Variants of an antibody Fv against a YbaB/EbfC family protein

The starting design was an antibody Fv modelled against a YbaB/EbfC family DNA-binding protein from Nocardiaceae. VH sat against a helix and a neighbouring loop of the target, while VL lay along a strand. All structures were computed, and each effect described here rests on a prediction of the interface rather than a measurement.

Target: MTHARTTELDALVGRVQHRLDILRETHEQLDRIRFRVTSPDNLVTVVADGSGAMVELELAENLRSVSARRLSSTIATVAADAALAALDQREAILQSLQASLTDS

Starting design: VH: QVQLVQSGAEVKKPGSSVKVSCKASGGSFSRLATHWVRQAPGQGLEWMGIISLAYDYEYYNQRFKGRVTITADESTSTAYMELSSLRSEDTAVYYCARRRGGGGSLYFMAVWGQGTLVTVSS VL: DIVMTQTPLSLSVTPGQPASISCRSSQSLTEDYNQKYLHWYLQKPGQSPQLLIYEGWLRASGVPDRFSGSGSGTDFTLKISRVEAEDVGVYYCMQILEFPFTFGQGTKLEIK

Predicted complex (target, then binder):
Amino acid sequence: MTHARTTELDALVGRVQHRLDILRETHEQLDRIRFRVTSPDNLVTVVADGSGAMVELELAENLRSVSARRLSSTIATVAADAALAALDQREAILQSLQASLTDS
Amino acid sequence: QVQLVQSGAEVKKPGSSVKVSCKASGGSFSRLATHWVRQAPGQGLEWMGIISLAYDYEYYNQRFKGRVTITADESTSTAYMELSSLRSEDTAVYYCARRRGGGGSLYFMAVWGQGTLVTVSS
Amino acid sequence: DIVMTQTPLSLSVTPGQPASISCRSSQSLTEDYNQKYLHWYLQKPGQSPQLLIYEGWLRASGVPDRFSGSGSGTDFTLKISRVEAEDVGVYYCMQILEFPFTFGQGTKLEIK
């Protein structure tokens, strides 16, 4: 194998390794997506993951003055807000990946 | 795509009240949070309060000591801020601002009105 | 109330050069999941404020990538990698951790 051919192969391997590193880093970023939203009255907190799924629900200790209907509505609204915020982060991360990969 | 259009400039006497309107157009009226922020001439931004129909919630900065009332009329797509017992130091540009539709942070102000100058003078 | 302190209060920059604006809060604005309760706004001359950076680091729609946000805890930074003439205005940081929400004093950016 000539010196020129070996140098071309090393450059190719380097480019492939760089892209693999970008994909691994992006996968880790996506797996770590968590977005926390708390209702304005501080009674309900939801954490959503990068798929928009609720992974945590936290309720305040004192709910005596809150009807079940109001609490249910607040939970649904907070969960929707958390899901959409987490999906916004996912979109931002994927756009960054696209830019990094086209830079090869 | 959503625009916030505010009512025109007003000149008021001390002790009176002012009610500034903020009409959303170019989309459905947001049940999502609407903020009010003011800016005195040559000064920085001061947050006055928030209303959210989605959470059935409002909060007023206590710095105004109950002089602020924020309301919304979903049928007209309009939010209102009323400031009572006006003083000369209430001379400012008053802005409405709304969070982005859909989801996200309850509290970021992505869409702003053009501002309404309220001048308080004797 | 959470106090927000910006430095510098005024900045004069040659076009094409970088700029950096600091914002310090009187208490931590970082929570679990590295979530940051801080936004950056720009008010261009004669205009309403516009959102630049939300959640400490995310660029708002239409904001050029020469703008970036970083920091955690009580110390946050807005950077402009190459200042352009359209970047003139007053920059504000804002905390959204607790009511009442508060802004920094503003940093006026001018072209030298």

Residues are numbered sequentially along each chain. VH Tyr55 nestled between the target's loop and helix, with VH Tyr57 on the loop and VH Asp56 and Arg99 forming salt bridges to target Arg70 and Asp81, respectively. VL met the target mainly from Arg34 to Arg36.

Round 1 changed VH tyrosine 55 to lysine and VL glutamine 35 to tyrosine. Tyr55 had rested against target Ser39, Pro40, Thr74, Thr77 and Val78 and hydrogen-bonded to Asp81. Gln35 had touched target Phe35 and Arg36, bonding to the latter's backbone. The variant ranked far lower than the start, which remained the current lead. No reliable pose emerged, so the contacts could not explain the loss.

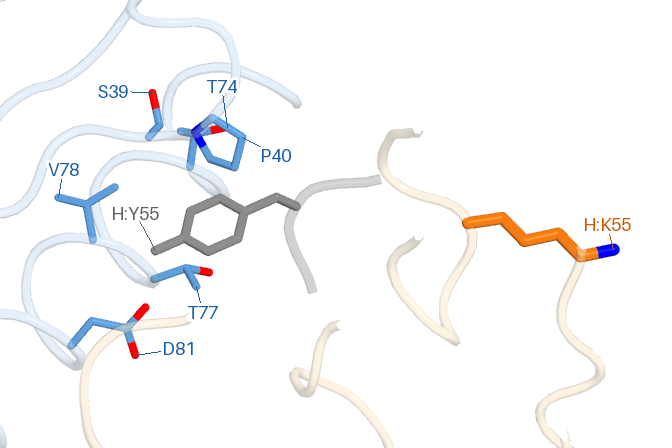
VH tyrosine 55 to lysine, laid onto the earlier pose, with the old side chain gray, the new orange, and target residues including Pro40, Thr74 and Asp81 blue. Throughout, dashed lines are the polar contacts of just the one model drawn; the text follows the consensus of the predictions, so the two can differ.

Round 2 changed VH glycine 103 to glutamate and VH serine 105 to glycine. Gly103 had only grazed target Leu84, and Ser105 had no consistent partner. Predicted binding was improved, and both mutations were carried forward. Glu103 still grazed Leu84, Gly105 brushed target Ala85, and VH Leu106 left target Pro40. These contacts offered no clear reason for the gain.

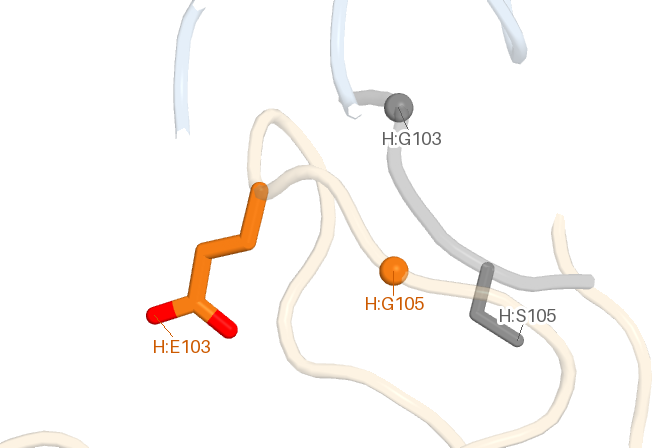
VH glycine 103 to glutamate and serine 105 to glycine, with the old binder laid onto the new pose and no target residue near enough to draw.

In round 3, the sole mutation was VH arginine 99 to isoleucine, at the residue paired with target Asp81. It was predicted to weaken binding and was dropped. Ile99 made no lasting contact, and the pose shifted. A hydrocarbon side chain cannot pair with a carboxylate, so the lost salt bridge had probably helped hold VH on the helix.

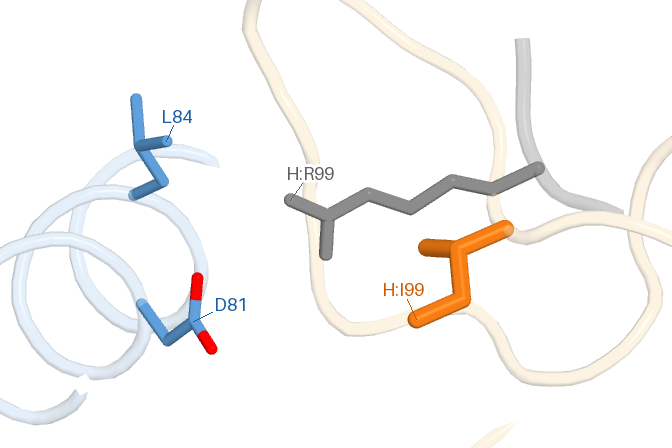
VH arginine 99 to isoleucine, with target Asp81 and Leu84.

Round 4 combined VH tyrosine 55 to glutamate with VL phenylalanine 99 to glutamine. Both rings had lain against target Pro40. The pair ranked lower than the current lead. Glu55 touched target Asp41 and hydrogen-bonded to Thr74, while Gln99 scarcely reached Pro40. Hydrogen bonds from VH Asp56 to target Arg70 and VH Tyr57 to Pro40 also disappeared. Flexible polar side chains likely covered the proline less well than aromatic rings.

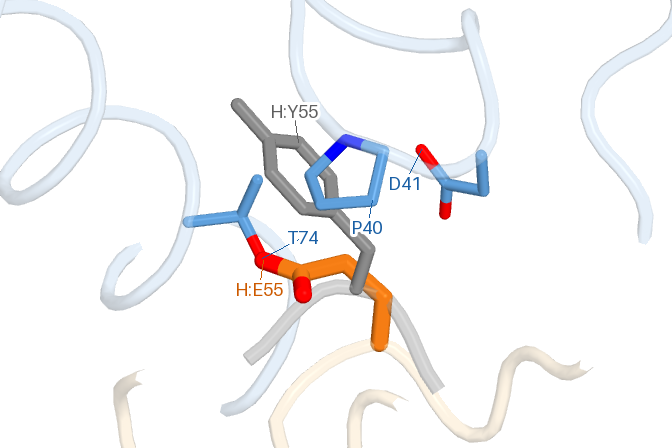
VH tyrosine 55 to glutamate near target Pro40, Asp41 and Thr74, with the old binder laid onto the new pose.

Round 5 changed VH tyrosine 55 to aspartate and VH tyrosine 107 to arginine. The former had bridged loop and helix, and the latter had skimmed target Thr38 and Pro40. Predicted binding was much weaker, and neither mutation was kept. Lost aromatic packing was a plausible cause, but there was no dependable pose to confirm it.

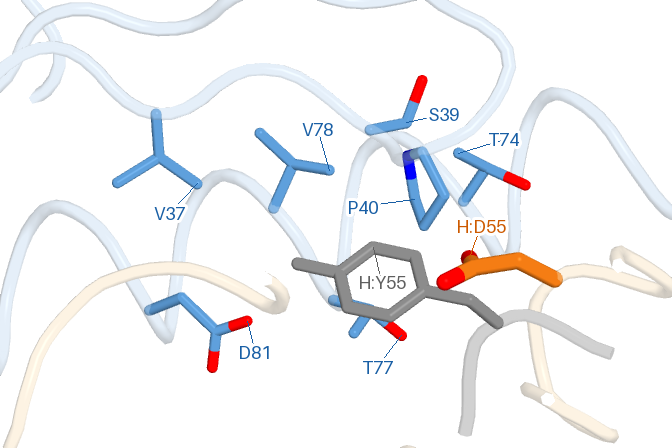
VH tyrosine 55 to aspartate, with target residues including Pro40, Val78 and Asp81.

Round 6 changed VL glutamate 31 to asparagine and VL alanine 60 to tyrosine. Glu31, salt-bridged to target Arg36 at the start, only brushed it in the current lead, and Ala60 had no regular contact. The variant ranked higher and became the current lead. Neither new residue added a contact, although VL Trp57 now settled against target Ala92. The benefit may have been indirect and could not be assigned to either mutation.

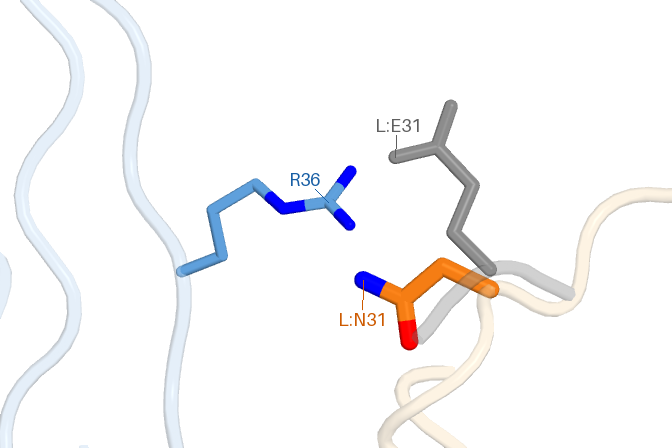
VL glutamate 31 to asparagine, with target Arg36.

Round 7 paired VH tyrosine 55 to tryptophan with VH tyrosine 107 to asparagine. Tyr55 had held its place between loop and helix, while Tyr107 had grazed target Pro40. These mutations were expected to reduce affinity greatly and were set aside. Trp55 kept much of the packing but lost target Val78 and the bond to Asp81, and Asn107 found no partner. VH Asp56 also lost its backbone bond to target Arg70, and VL Phe99 left Pro40. A larger ring without a hydroxyl may have fitted poorly, though either mutation could have contributed.

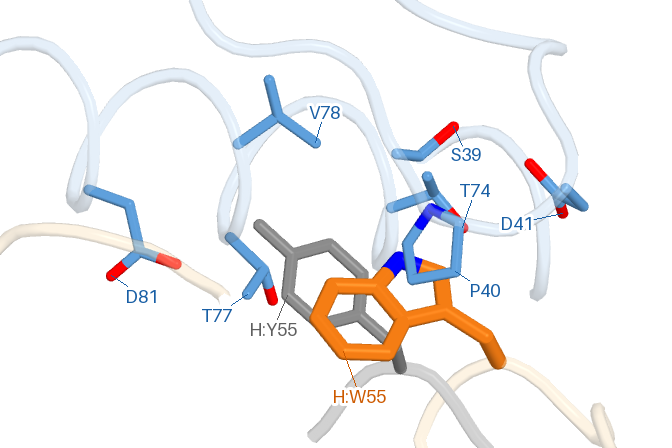
VH tyrosine 55 to tryptophan, with target residues including Pro40, Thr77, Val78 and Asp81.

Round 8 changed VH glycine 105 to isoleucine and VL glutamate 55 to glycine. Gly105 had lightly touched target Asp88, and Glu55 had leaned on target Phe35. Predicted binding was reduced, leaving the current lead in place. Ile105 reached Phe35 and VL Trp57 gained target Gln89, but VL Gly55 and VH Leu106 did not retain the contacts with Phe35. The new packing apparently failed to make up for the old.

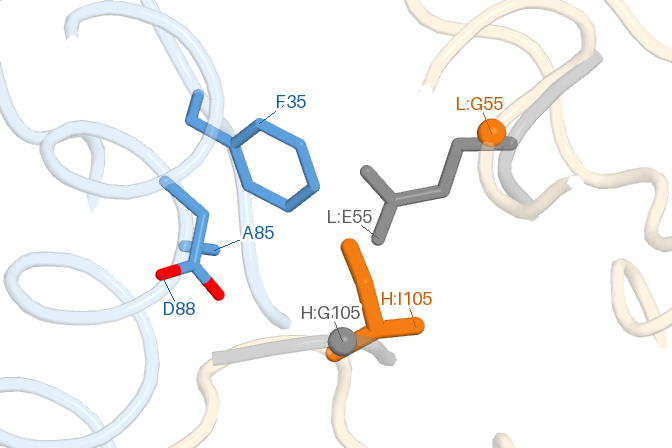
VH glycine 105 to isoleucine and VL glutamate 55 to glycine, with target Phe35, Ala85 and Asp88.

In round 9, the mutations were VH aspartate 56 to serine and VH tyrosine 57 to arginine. Asp56 had held target Arg70 by a salt bridge and a backbone hydrogen bond, and Tyr57 had covered target Pro40 and Asp41. The variant ranked far lower than the current lead. In a different pose, Ser56 had no stable contact, while Arg57 paired with target Asp81, bonded to the Thr77 backbone and touched Ala80 and Leu84. The new salt bridge seemingly could not compensate for the original arrangement.

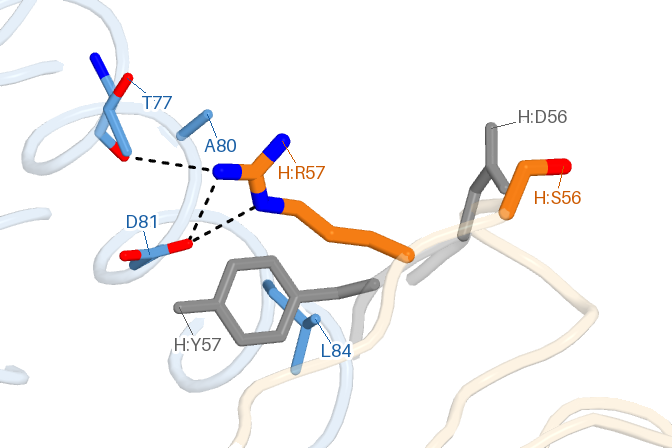
VH aspartate 56 to serine and tyrosine 57 to arginine with target Thr77, Ala80, Asp81 and Leu84, the old binder laid onto the new pose.

Round 10 changed VH glycine 102 to isoleucine and VL tyrosine 33 to tryptophan. Gly102 had just reached target Leu84, while Tyr33 had lain against target Arg34, Arg36 and Val47 and hydrogen-bonded to Glu56. Predicted binding was sharply reduced, and both mutations were dropped. Trp33 preserved the packing without the bond, Ile102 made no lasting contact, and VL Trp57 left target Ala92. The missing hydroxyl may have mattered, as may the loss of glycine's flexibility.

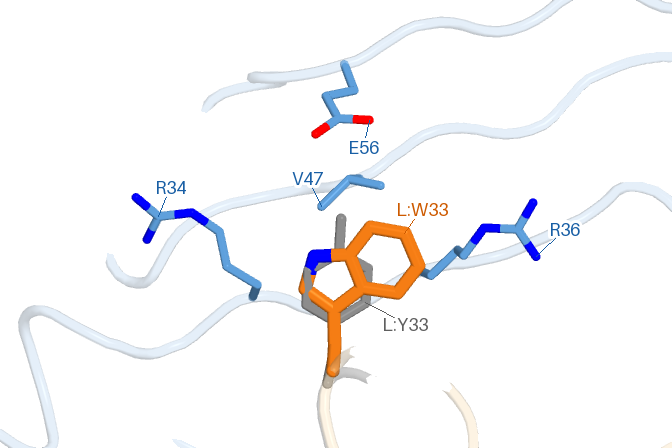
VL tyrosine 33 to tryptophan, with target Arg34, Arg36, Val47 and Glu56.

Round 11 combined VH aspartate 56 to serine with VH arginine 99 to tyrosine, replacing the partners of target Arg70 and Asp81. The combination was predicted to weaken binding severely and was not kept. Neither new residue engaged the target. VH Tyr107 gained a bond to the target's Thr38 backbone, but packing on target Phe35 and Ala92 diminished. Loss of the complementary charges was the likeliest cause.

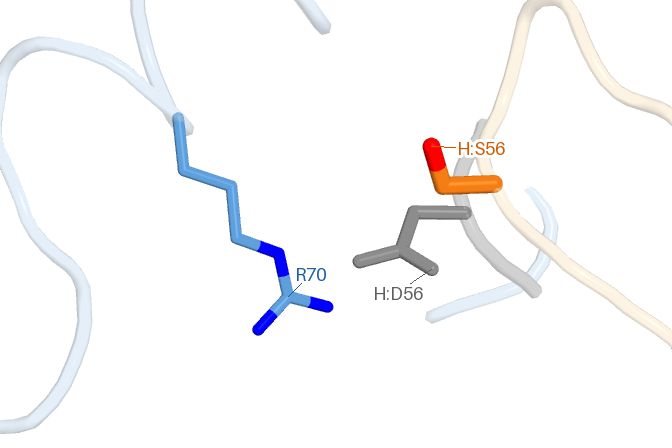
VH aspartate 56 to serine, with target Arg70.

Round 12 changed VH glycine 104 to proline. The glycine backbone had hydrogen-bonded to target Asp88. Predicted binding was essentially unchanged, and the current lead kept its glycine. Proline, which lacks a backbone amide hydrogen, lost the bond but rested against target Leu84 and Asp88, perhaps a roughly even trade.

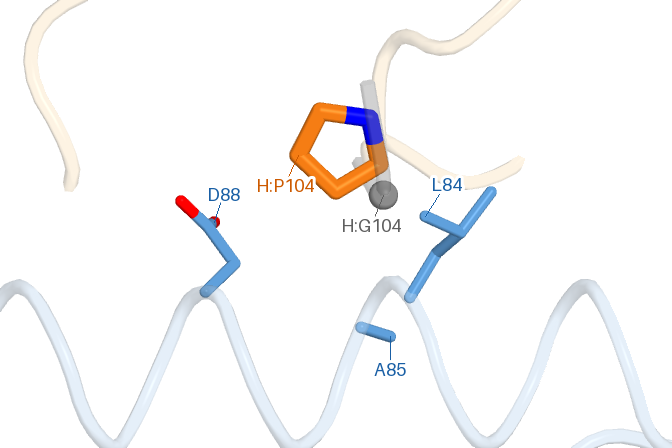
VH glycine 104 to proline, with target Leu84, Ala85 and Asp88.

Round 13 changed VL glutamine 35 to asparagine. Gln35 had contacted target Phe35 and Arg36 and bonded to the Arg36 backbone. This mutation was expected to enhance affinity and joined the current lead. Asn35 hydrogen-bonded to the backbones of target Arg34 and Arg36 while staying against Phe35. VL Tyr37 gained a bond to the Arg36 backbone, and VL Trp57 and Leu58 met target Gln89 and Asp88, respectively, although VH Leu106 left Phe35. The shorter amide probably let VL sit more snugly along the strand.

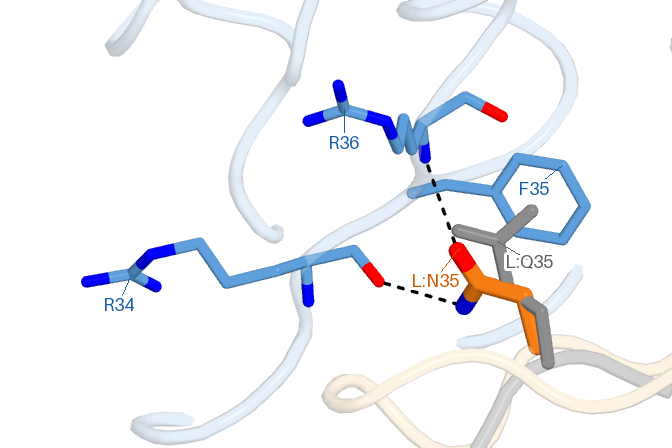
VL glutamine 35 to asparagine, with target Arg34, Phe35 and Arg36.

Round 14 changed VH tyrosine 107 to valine, at a residue that had only skimmed target Thr38 and Pro40. Predicted binding was weaker, so the tyrosine stayed. Val107 grazed target Asp88, VH Gly104 bonded to that aspartate, and VH Leu106 returned to target Phe35. However, VL Glu55 now lay close to the like-charged Asp88. The large ring may have supported the surrounding loops despite its slight direct contact.

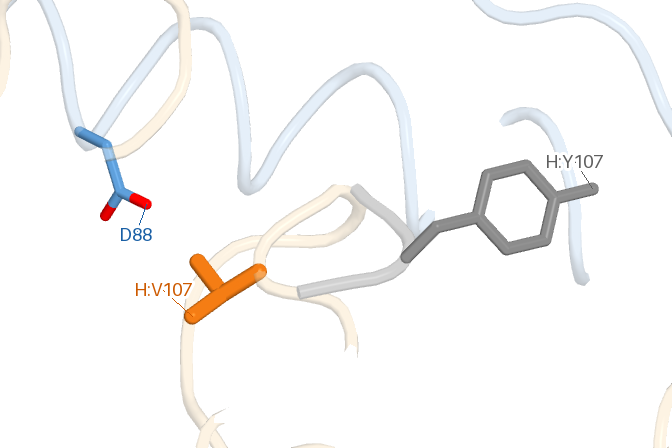
VH tyrosine 107 to valine near target Asp88, with the old binder laid onto the new pose.

Round 15 paired VH tyrosine 55 to glutamine with VL tyrosine 37 to lysine. Tyr55 had spanned loop and helix, and Tyr37 had touched target Phe35 and bonded to the Arg36 backbone. This variant ranked far lower and was discarded. Gln55 made only glancing contacts, and Lys37 kept the bond but lost Phe35. VH Asp56 released target Arg70 and VH Leu106 left target Val37, although VH Gly105 gained a backbone bond to target Asp81. Removing the rings likely loosened the fit of both chains.

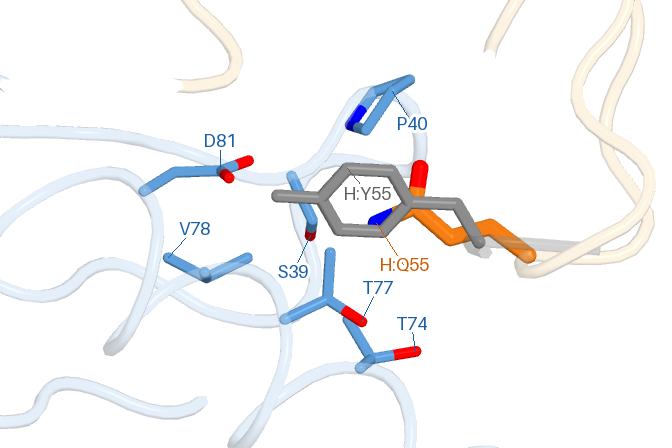
VH tyrosine 55 to glutamine, with target residues including Pro40, Thr74 and Asp81.

The best design came from round 13 and ranked far higher than the start, with a confidently predicted interface. It carried VH Glu103 and Gly105 together with VL Asn31, Asn35 and Tyr60.

Final design: VH: QVQLVQSGAEVKKPGSSVKVSCKASGGSFSRLATHWVRQAPGQGLEWMGIISLAYDYEYYNQRFKGRVTITADESTSTAYMELSSLRSEDTAVYYCARRRGGEGGLYFMAVWGQGTLVTVSS VL: DIVMTQTPLSLSVTPGQPASISCRSSQSLTNDYNNKYLHWYLQKPGQSPQLLIYEGWLRYSGVPDRFSGSGSGTDFTLKISRVEAEDVGVYYCMQILEFPFTFGQGTKLEIK

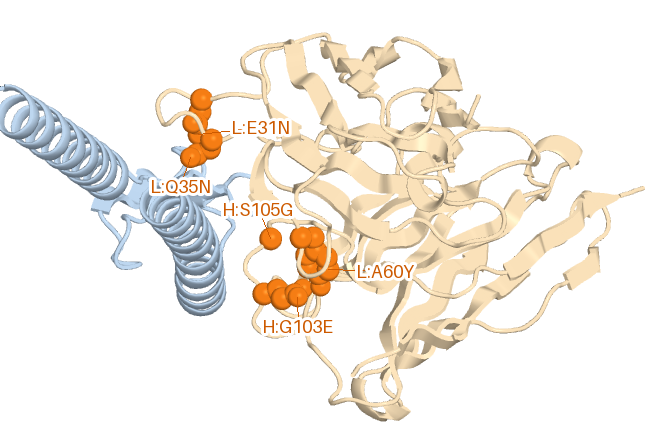
The whole final complex, with the target pale blue, the binder pale orange and side chains that differ from the start as orange spheres.

On the target's loop and helix, the predictions favored aromatic packing flanked by complementary charges. VH Tyr55 supplied a ring and a hydrogen bond to target Asp81, while VH Tyr57 and VL Phe99 covered target Pro40. An acid at VH 56 suited target Arg70, and a base at VH 99 suited Asp81. Along the strand, they favored a short amide at VL 35 for the target's backbone, with tyrosines at VL 33 and 37 that could both pack and hydrogen-bond.

The predictions argued against removing the VH salt bridges, shrinking VH Tyr107 to valine or stripping VL side chains from target Phe35. Every variant lacking VH Tyr55 also ranked lower, although each carried a second mutation. The preferences for VH Arg99, VH Tyr107 and VL Asn35 were the most directly supported, because each was tested alone.